# Antibody variants against the DNA translocase FtsK

This site on FtsK, a DNA translocase from Pseudomonadota, is a largely polar patch of helices and loops. Arginines, a lysine, amides and carboxylates outnumber its hydrophobic side chains. Such groups are comfortable in water, so an antibody that covers them has to compensate for the hydration they lose.

Target sequence: MAGELCIAWVKGWKEWHEQQAAAGDEDPLYAQVEAFVIEQQKVTISSVQRQFKIGYNRAARLVELLETKGVVSAMDSEGGRTVLRPRGTEGEKS

Starting antibody Fv: VH: QVQLVQSGAEVKKPGASVKVSCKAFGYTFTYAYSHWVRQAPGQGLEWVGWIYNYNGKTNYAQKFQGRVTMTRDTSISTAYMELSRLRSDDTAVYYCARQYYYDSNLSIWGQGTMVTVSS VL: DIQMTQSPSSVSASVGDRVTIACRASESIDEFLNWYQQRPGKAPQLLIYATDTLASGVPSRFSGSGSGTDFTLTINSLQPEDFATYYCQQNVDPSFTFGGGTKLEIK

Folding the sequences together gives this model.
């Protein structure tokens, strides 16, 4: 019982994880990209590309995920975005 | 095992349309972009556009905007490129190529489909 | 649009030679540069990505270098199977612009 359920859980979890990664939700870089963007207080697809050495399409999906999660604004009429999360507090600068 | 198999050669008259297919084997189709790249006889590679197989989002080279339509059918792991209002200078081999969704490159290519446009 | 210019357009060399192929971008593409090999009558194949990382199965005699606008592909001990056309390609925007190609002919 446990072995079969563990196998089924692992398979279902892997499939779900890959599906979320395709949409950008479970991209292993997301947490690092979020932290980078919050620290920079600026976001562009090219800056994510440079920082993480990734292709345009992957970087674009990560930036869209930042928008979905409320970390950055939607694009304005000039294609720019605002970072909506502040850096950490002044007393915790590291 | 991982491969892309394209539809057969086409001969068309100016003004017609052509639709080329590209069937994927050996990988999860929705984890990839399908790119289309053409090569006129004796010429270099020219990028036409891509479709993201997951959600159908497309991006076309400016030269082809308004004449090209890329679609896919995830149930049969197949991407399509349709080029309309054909001209003689659209004569080329049309390749499909896979960009894995984490990658920045075109790692797998189809065998190519020759499209000939002549009166 | 970013233009990719390759030089030379063709080169002849002997087995065992070192060959260098150049690729120049019209504006900075940082390290987002791929190289493809196309043997006569065949589809292109990925050779190098991210400027200098060899694709799986590519022999170590191939190497890439450069940054910004200027990139090179080097073949350090030319073999008969290296007779092909080589293309560079950028991915700093959603387009996948190719260079014009460099045809390598073996004497």
């Amino acid at each position: 019982m446990a072995g079969e359920l563990c196998i089924a859980w692992v398979k279902g979890w892997k499939e779900w994880h890959e599906q979320q990664a395709a949409a950008g939700d479970e991209d292993p870089l997301y947490a690092q990209v979020e932290a980078f963007v919050i620290e920079q207080q600026k976001v562009t697809i090219s800056s994510v590309q440079r920082q993480f050495k990734i292709g345009y399409n992957r970087a674009a999906r990560l930036v869209e995920l930042l928008e979905t999660k409320g970390v950055v604004s939607a694009m304005d009429s000039e294609g720019g975005r605002t970072v909506l999360r502040p850096r950490g507090t002044e007393g915790e600068k590291s | 095992q991982v491969q892309l198999v394209q539809s057969g050669a086409e001969v068309k008259k100016p003004g017609a349309s052509v639709k080329v297919s590209c069937k994927a084997f050996g990988y999860t189709f929705t984890y990839a972009y399908s790119h289309w790249v053409r090569q006129a006889p004796g010429q270099g590679l020219e990028w036409v556009g891509w479709i993201y197989n997951y959600n159908g989002k497309t991006n076309y080279a400016q030269k082809f905007q308004g004449r090209v339509t890329m679609t896919r059918d995830t149930s049969i792991s197949t991407a399509y490129m349709e080029l309309s209002r054909l001209r003689s200078d659209d004569t080329a081999v049309y390749y499909c190529a896979r960009q894995y969704y984490y990658d920045s490159n075109l790692s797998i290519w189809g065998q190519g489909t020759m499209v000939t446009v002549s009166s | 649009d970013i233009q990719m210019t390759q030089s030379p357009s063709s080169v002849s060399a002997s087995v065992g030679d070192r060959v260098t192929i150049a690729c120049r971008a019209s504006e900075s593409i940082d390290e987002f540069l791929n190289w493809y090999q196309q043997r006569p009558g065949k589809a292109p194949q990925l050779l190098i990505y991210a400027t200098d990382t060899l694709a799986s199965g590519v022999p170590s005699r191939f190497s890439g270098s450069g940054s910004g606008t200027d990139f090179t592909l080097t073949i350090n001990s030319l073999q008969p199977e290296d007779f092909a056309t080589y293309y560079c390609q950028q991915n700093v925007d959603p387009s996948f612009t190719f260079g014009g190609g460099t045809k390598l002919e073996i004497k």

None of these antibodies has been made or assayed; all structures and binding outcomes are computed. Numbering runs sequentially along each chain. Each candidate is built on, and compared with, the best design so far, called the parent.

## Heavy-chain T30W + Y33N + W50S

With heavy-chain T30W + Y33N + W50S, predicted engagement with the target fades sharply. In the parent, heavy-chain Y33 and W50 rest against target N57, and Y33 hydrogen-bonds to target R61; heavy-chain T30 has no steady contact. The candidate cannot be placed reliably. Losing two rings around N57 is a plausible cause, though no mutation is isolated.

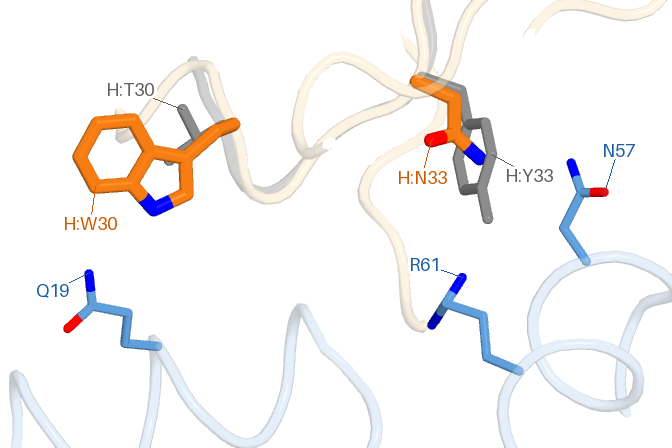
Heavy-chain T30W and Y33N are overlaid on the parent's pose near target Q19, N57 and R61, with old side chains gray, new ones orange and target residues blue. Each close-up shows one of several predicted models, with close polar atoms joined by dashes; the text follows the consensus of the predictions, so the two can differ.

## Heavy-chain Y101I

Should heavy-chain Y101I be adopted, the target is expected to be held more tightly. The CDR-H3 tyrosine lies against target A22 and R61. Isoleucine gives up A22 but keeps both the R61 packing and the backbone hydrogen bond to it. Heavy-chain Y33 now also packs against R61, perhaps because the smaller side chain lets the arginine settle. This candidate becomes the parent.

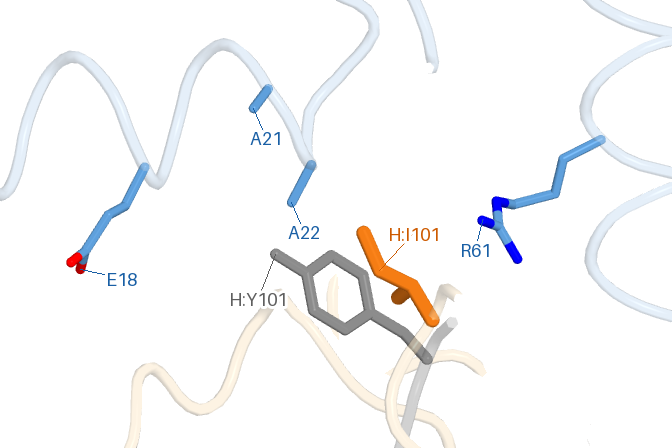
Heavy-chain Y101I is shown with target E18, A21, A22 and R61.

## Heavy-chain Y52L

The binder with heavy-chain Y52L is a far weaker predicted hit than the parent. This CDR-H2 tyrosine presses against target R61, which leucine only grazes. A broad aromatic face suits arginine's flat, charged guanidinium group, and a shorter aliphatic chain appears to be a poor substitute.

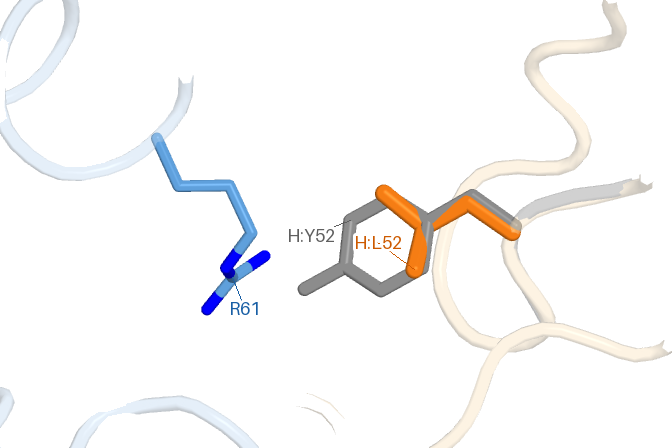
Heavy-chain Y52L is shown beside target R61, with the parent overlaid on the new pose.

## Heavy-chain T30Y + Y52E + light-chain E31Q

With heavy-chain T30Y + Y52E + light-chain E31Q, modelled engagement drops steeply. No dependable pose emerges. In the parent, heavy-chain T30 has no steady partner and light-chain E31 only brushes target K53. Suspicion therefore falls on losing the heavy-chain Y52 ring from target R61, even though glutamate could in principle pair with arginine.

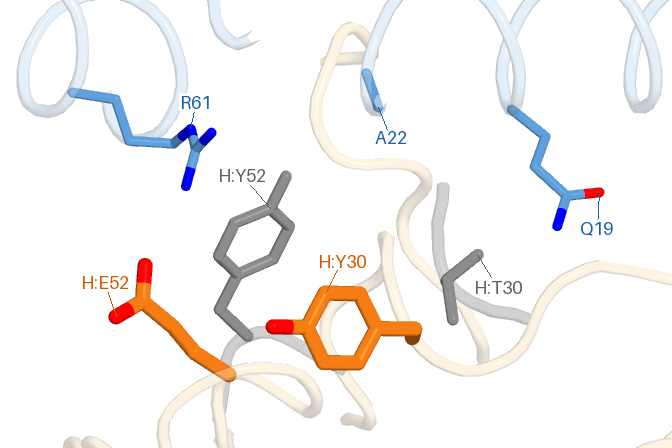
Heavy-chain Y52E and T30Y appear with target Q19, A22 and R61.

## Heavy-chain Y33W + light-chain D30L + N91L

Adopting heavy-chain Y33W + light-chain D30L + N91L is predicted to loosen the hold. Tryptophan still covers target N57 and R61, but R61 loses its hydrogen bonds to heavy-chain position 33 and the I101 backbone. Light-chain L30 touches target R50 without aspartate's salt bridge, while light-chain L91 retains the backbone bonds to target Q49 and Y56.

Heavy-chain Y31 gains packing with target A23, and heavy-chain S104 a bond to the target G55 backbone. These apparently fail to repay the polar losses.

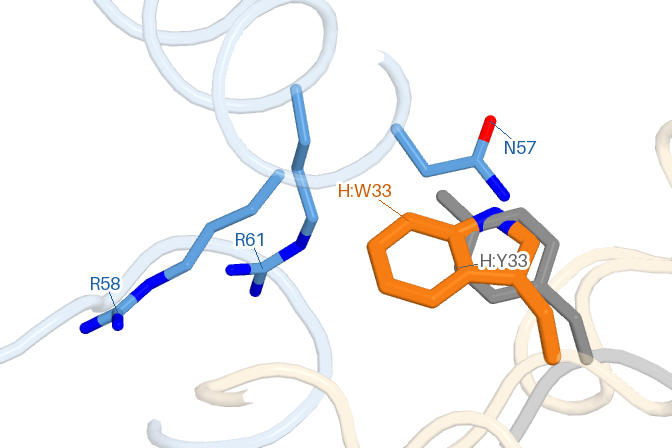
Heavy-chain Y33W is shown with target N57, R58 and R61.

## Light-chain V92A

The binder with light-chain V92A is computed to be comparable to the parent. Valine in CDR-L3 only skims target Q49 and Y56, and alanine bonds to Q49 through its backbone. The valine side chain seems to contribute little. The parent stays.

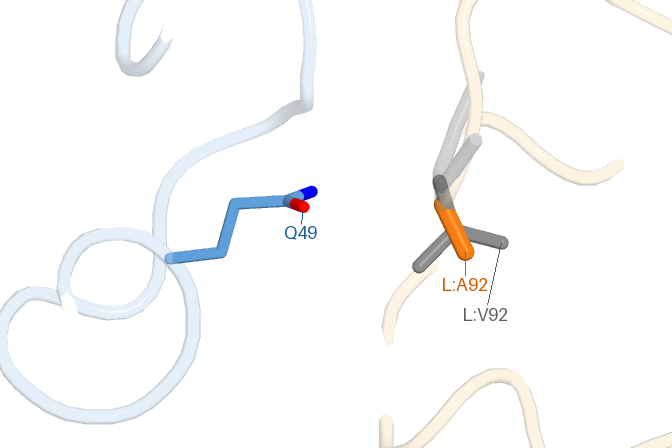
Light-chain V92A appears beside target Q49.

## Heavy-chain Y52L + S104I + light-chain V92L

Predicted engagement fades with heavy-chain Y52L + S104I + light-chain V92L. Heavy-chain L52 again scarcely reaches target R61. Heavy-chain I104 packs against target I54 and G55, where serine only grazes G55, and light-chain L92 makes glancing contacts, as valine does.

Further packing appears between heavy-chain Y54 and target Q19, and from light-chain F32 and F96 to target R50 and N57, respectively. The loss is milder than with Y52L alone, suggesting partial compensation.

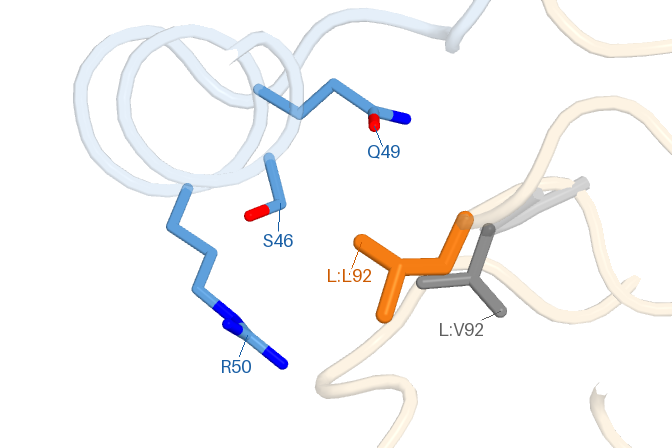
Light-chain V92L is shown with target S46, Q49 and R50.

## Heavy-chain Y52F + I101Y + light-chain D93T

Should heavy-chain Y52F + I101Y + light-chain D93T be adopted, the expected hold is much weaker. Both heavy-chain positions contact target R61 in the parent, while light-chain D93 hardly meets target Y56. The candidate has no trustworthy pose. Restoring the less favored tyrosine at 101 may contribute, as may removing the hydroxyl at 52, but the effects cannot be separated.

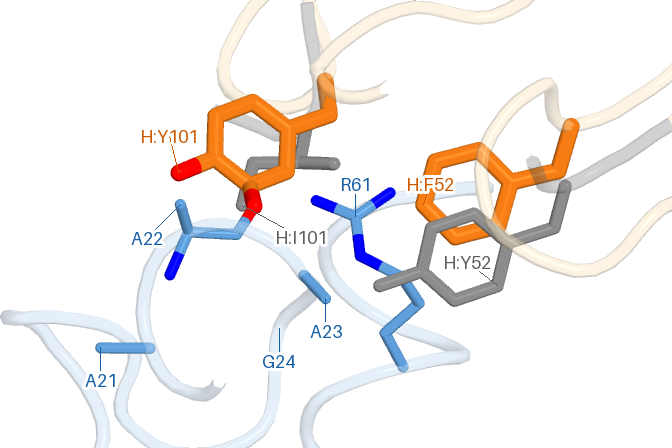
Heavy-chain I101Y and Y52F appear with target A21, A22, A23, G24 and R61.

## Heavy-chain Y33S + light-chain F32Y + D93Q

Heavy-chain Y33S + light-chain F32Y + D93Q gives a far weaker predicted hit, with uncertain placement. Serine removes the ring and long reach that tyrosine offers target N57 and R61, echoing the candidate containing heavy-chain Y33N. Adding a hydroxyl to light-chain F32, which nestles against target Q49, K53 and I54, could also hurt. Light-chain D93 has little contact to lose.

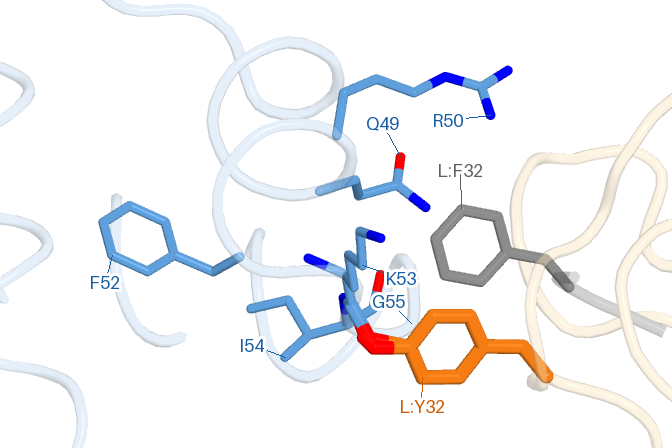
Light-chain F32Y is shown with target Q49, R50, F52, K53, I54 and G55.

## Light-chain T51A + N91D + V92D

With light-chain T51A + N91D + V92D, modelled engagement intensifies. In place of valine's faint contacts, light-chain D92 forms a salt bridge with target R50 and bonds to target Q49 through both backbone and side chain. Light-chain D91 loses the backbone bonds to target Q49 and Y56, light-chain position 51 still lacks a steady contact, and heavy-chain Y33 stops packing against target R61.

The new charge pair is the likeliest benefit, although this candidate does not isolate it. All three mutations pass into the new parent.

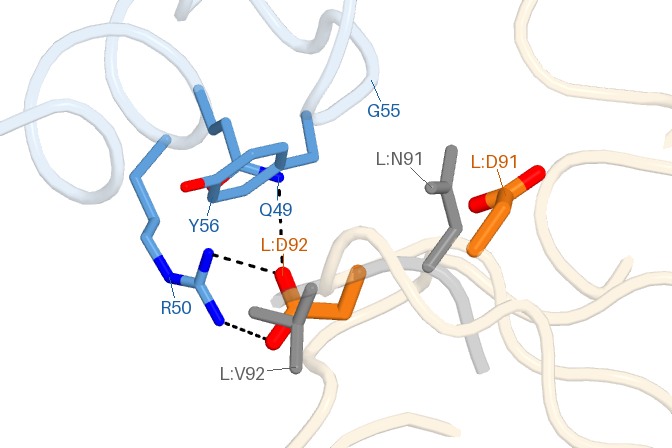
Light-chain V92D and N91D appear with target Q49, R50, G55 and Y56.

## Heavy-chain W50Y

If heavy-chain W50Y is adopted, the target is predicted to be held more weakly. Tyrosine keeps this CDR-H2 position against target N57 and even adds a hydrogen bond, so the contacts do not explain the decline. The larger indole may cover the amide better.

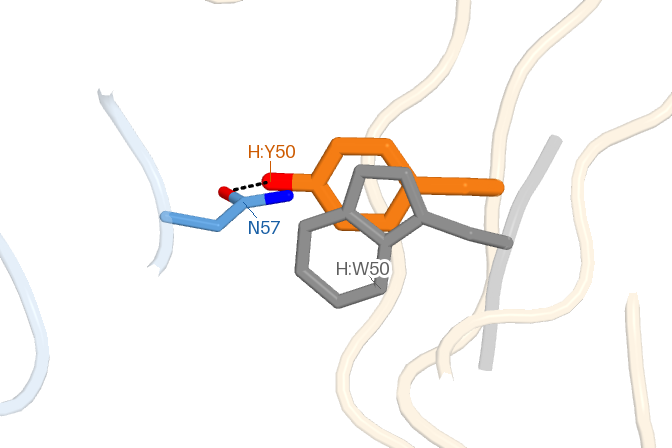
Heavy-chain W50Y is shown beside target N57.

## Light-chain P94F

The binder with light-chain P94F is a predicted hit on a par with the parent. Proline and phenylalanine both lean on target Y56, while light-chain D92 loses its side-chain hydrogen bond to target Q49. The larger ring brings no evident net benefit, and proline stays.

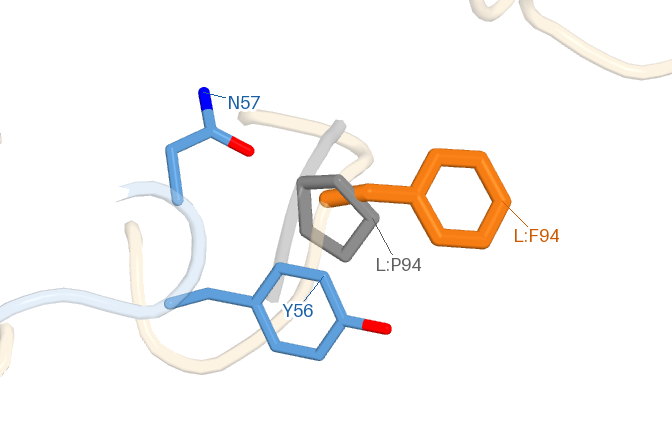
Light-chain P94F appears with target Y56 and N57.

## Light-chain D92Y

The light-chain D92Y candidate's computed engagement fades. Tyrosine keeps the backbone bond to target Q49 and packs against it, but loses the side-chain hydrogen bond and the salt bridge to target R50. This single mutation supports the inference that a carboxylate is worth more here than bulk.

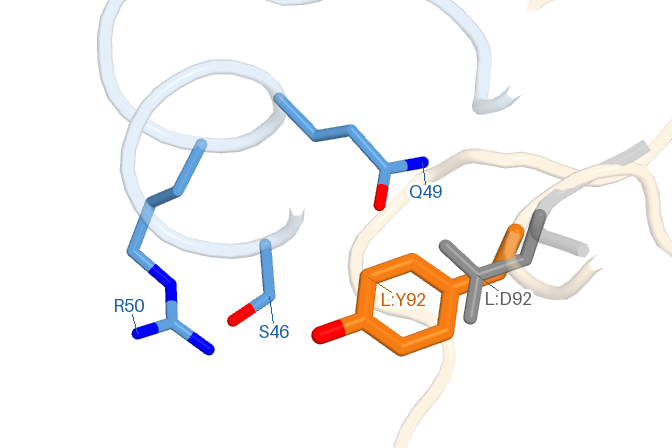
Light-chain D92Y is shown with target S46, Q49 and R50.

## Heavy-chain Y31H

With heavy-chain Y31H, the target is expected to be held about equally tightly. This CDR-H1 residue exchanges a slight touch on target A21 for one on target D25. Heavy-chain Y102 loses a hydrogen bond to the target E26 backbone at little apparent cost. This edge of the interface seems tolerant, and the parent is retained.

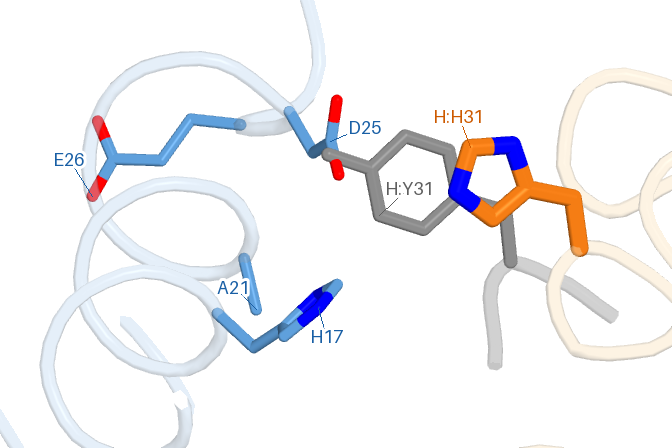
Heavy-chain Y31H appears with target H17, A21, D25 and E26.

## Light-chain D93T

The binder with light-chain D93T is a stronger predicted hit than the parent. Threonine, like aspartate, only brushes target Y56, but light-chain F96 now packs against that ring. Meanwhile, heavy-chain I101 loses its packing with target R61, and heavy-chain Y102 its contacts with target E26 and D27.

The benefit is probably indirect: removing one of three consecutive aspartates may ease repulsion within CDR-L3. The mutation is kept, despite its earlier presence in a poorly ranked combination.

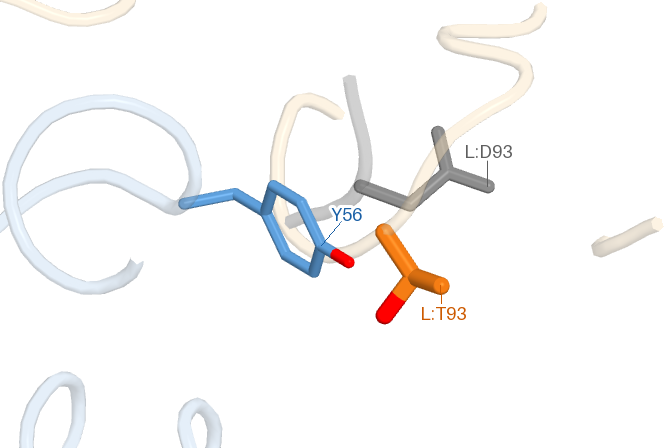
Light-chain D93T is shown beside target Y56.

## The resulting design

The best design overall carries heavy-chain Y101I + light-chain T51A + N91D + V92D + D93T. It is predicted to bind far better than the start, with a confidently modelled interface.

Final sequence: VH: QVQLVQSGAEVKKPGASVKVSCKAFGYTFTYAYSHWVRQAPGQGLEWVGWIYNYNGKTNYAQKFQGRVTMTRDTSISTAYMELSRLRSDDTAVYYCARQYIYDSNLSIWGQGTMVTVSS VL: DIQMTQSPSSVSASVGDRVTIACRASESIDEFLNWYQQRPGKAPQLLIYAADTLASGVPSRFSGSGSGTDFTLTINSLQPEDFATYYCQQDDTPSFTFGGGTKLEIK

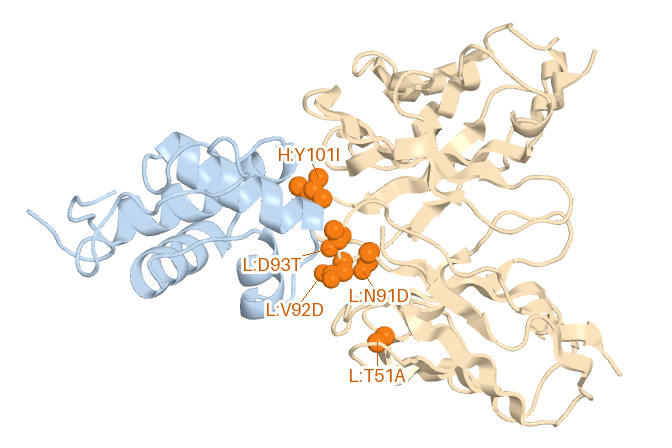
The whole complex shows the target in pale blue and the binder in pale orange, with side chains that differ from the start as orange spheres.

## What this target wants from a binder

Around target N57 and R61, the predictions favor aromatic side chains supported by hydrogen bonds. Heavy-chain Y33 serves both residues, heavy-chain W50 and Q99 meet N57, and heavy-chain Y52 covers R61. At heavy-chain 101, whose backbone bonds to R61, isoleucine is preferred to tyrosine.

The favored models also pair charges: light-chain D30 and D92 with target R50, light-chain E31 with target K53, and heavy-chain K57 with target E64. Of these, only D92 is probed alone. Rings supply further packing, with light-chain F32 on target Q49 and I54, light-chain P94 and F96 on target Y56, and heavy-chain Y102 on target P28 and R58.

The predictions argue against shrinking the heavy-chain aromatics at 33, 50 and 52, and against trading salt bridges to target R50 for bulk. They favor acidic side chains where a basic partner is within reach, and neutral threonine at light-chain 93, where aspartate finds none.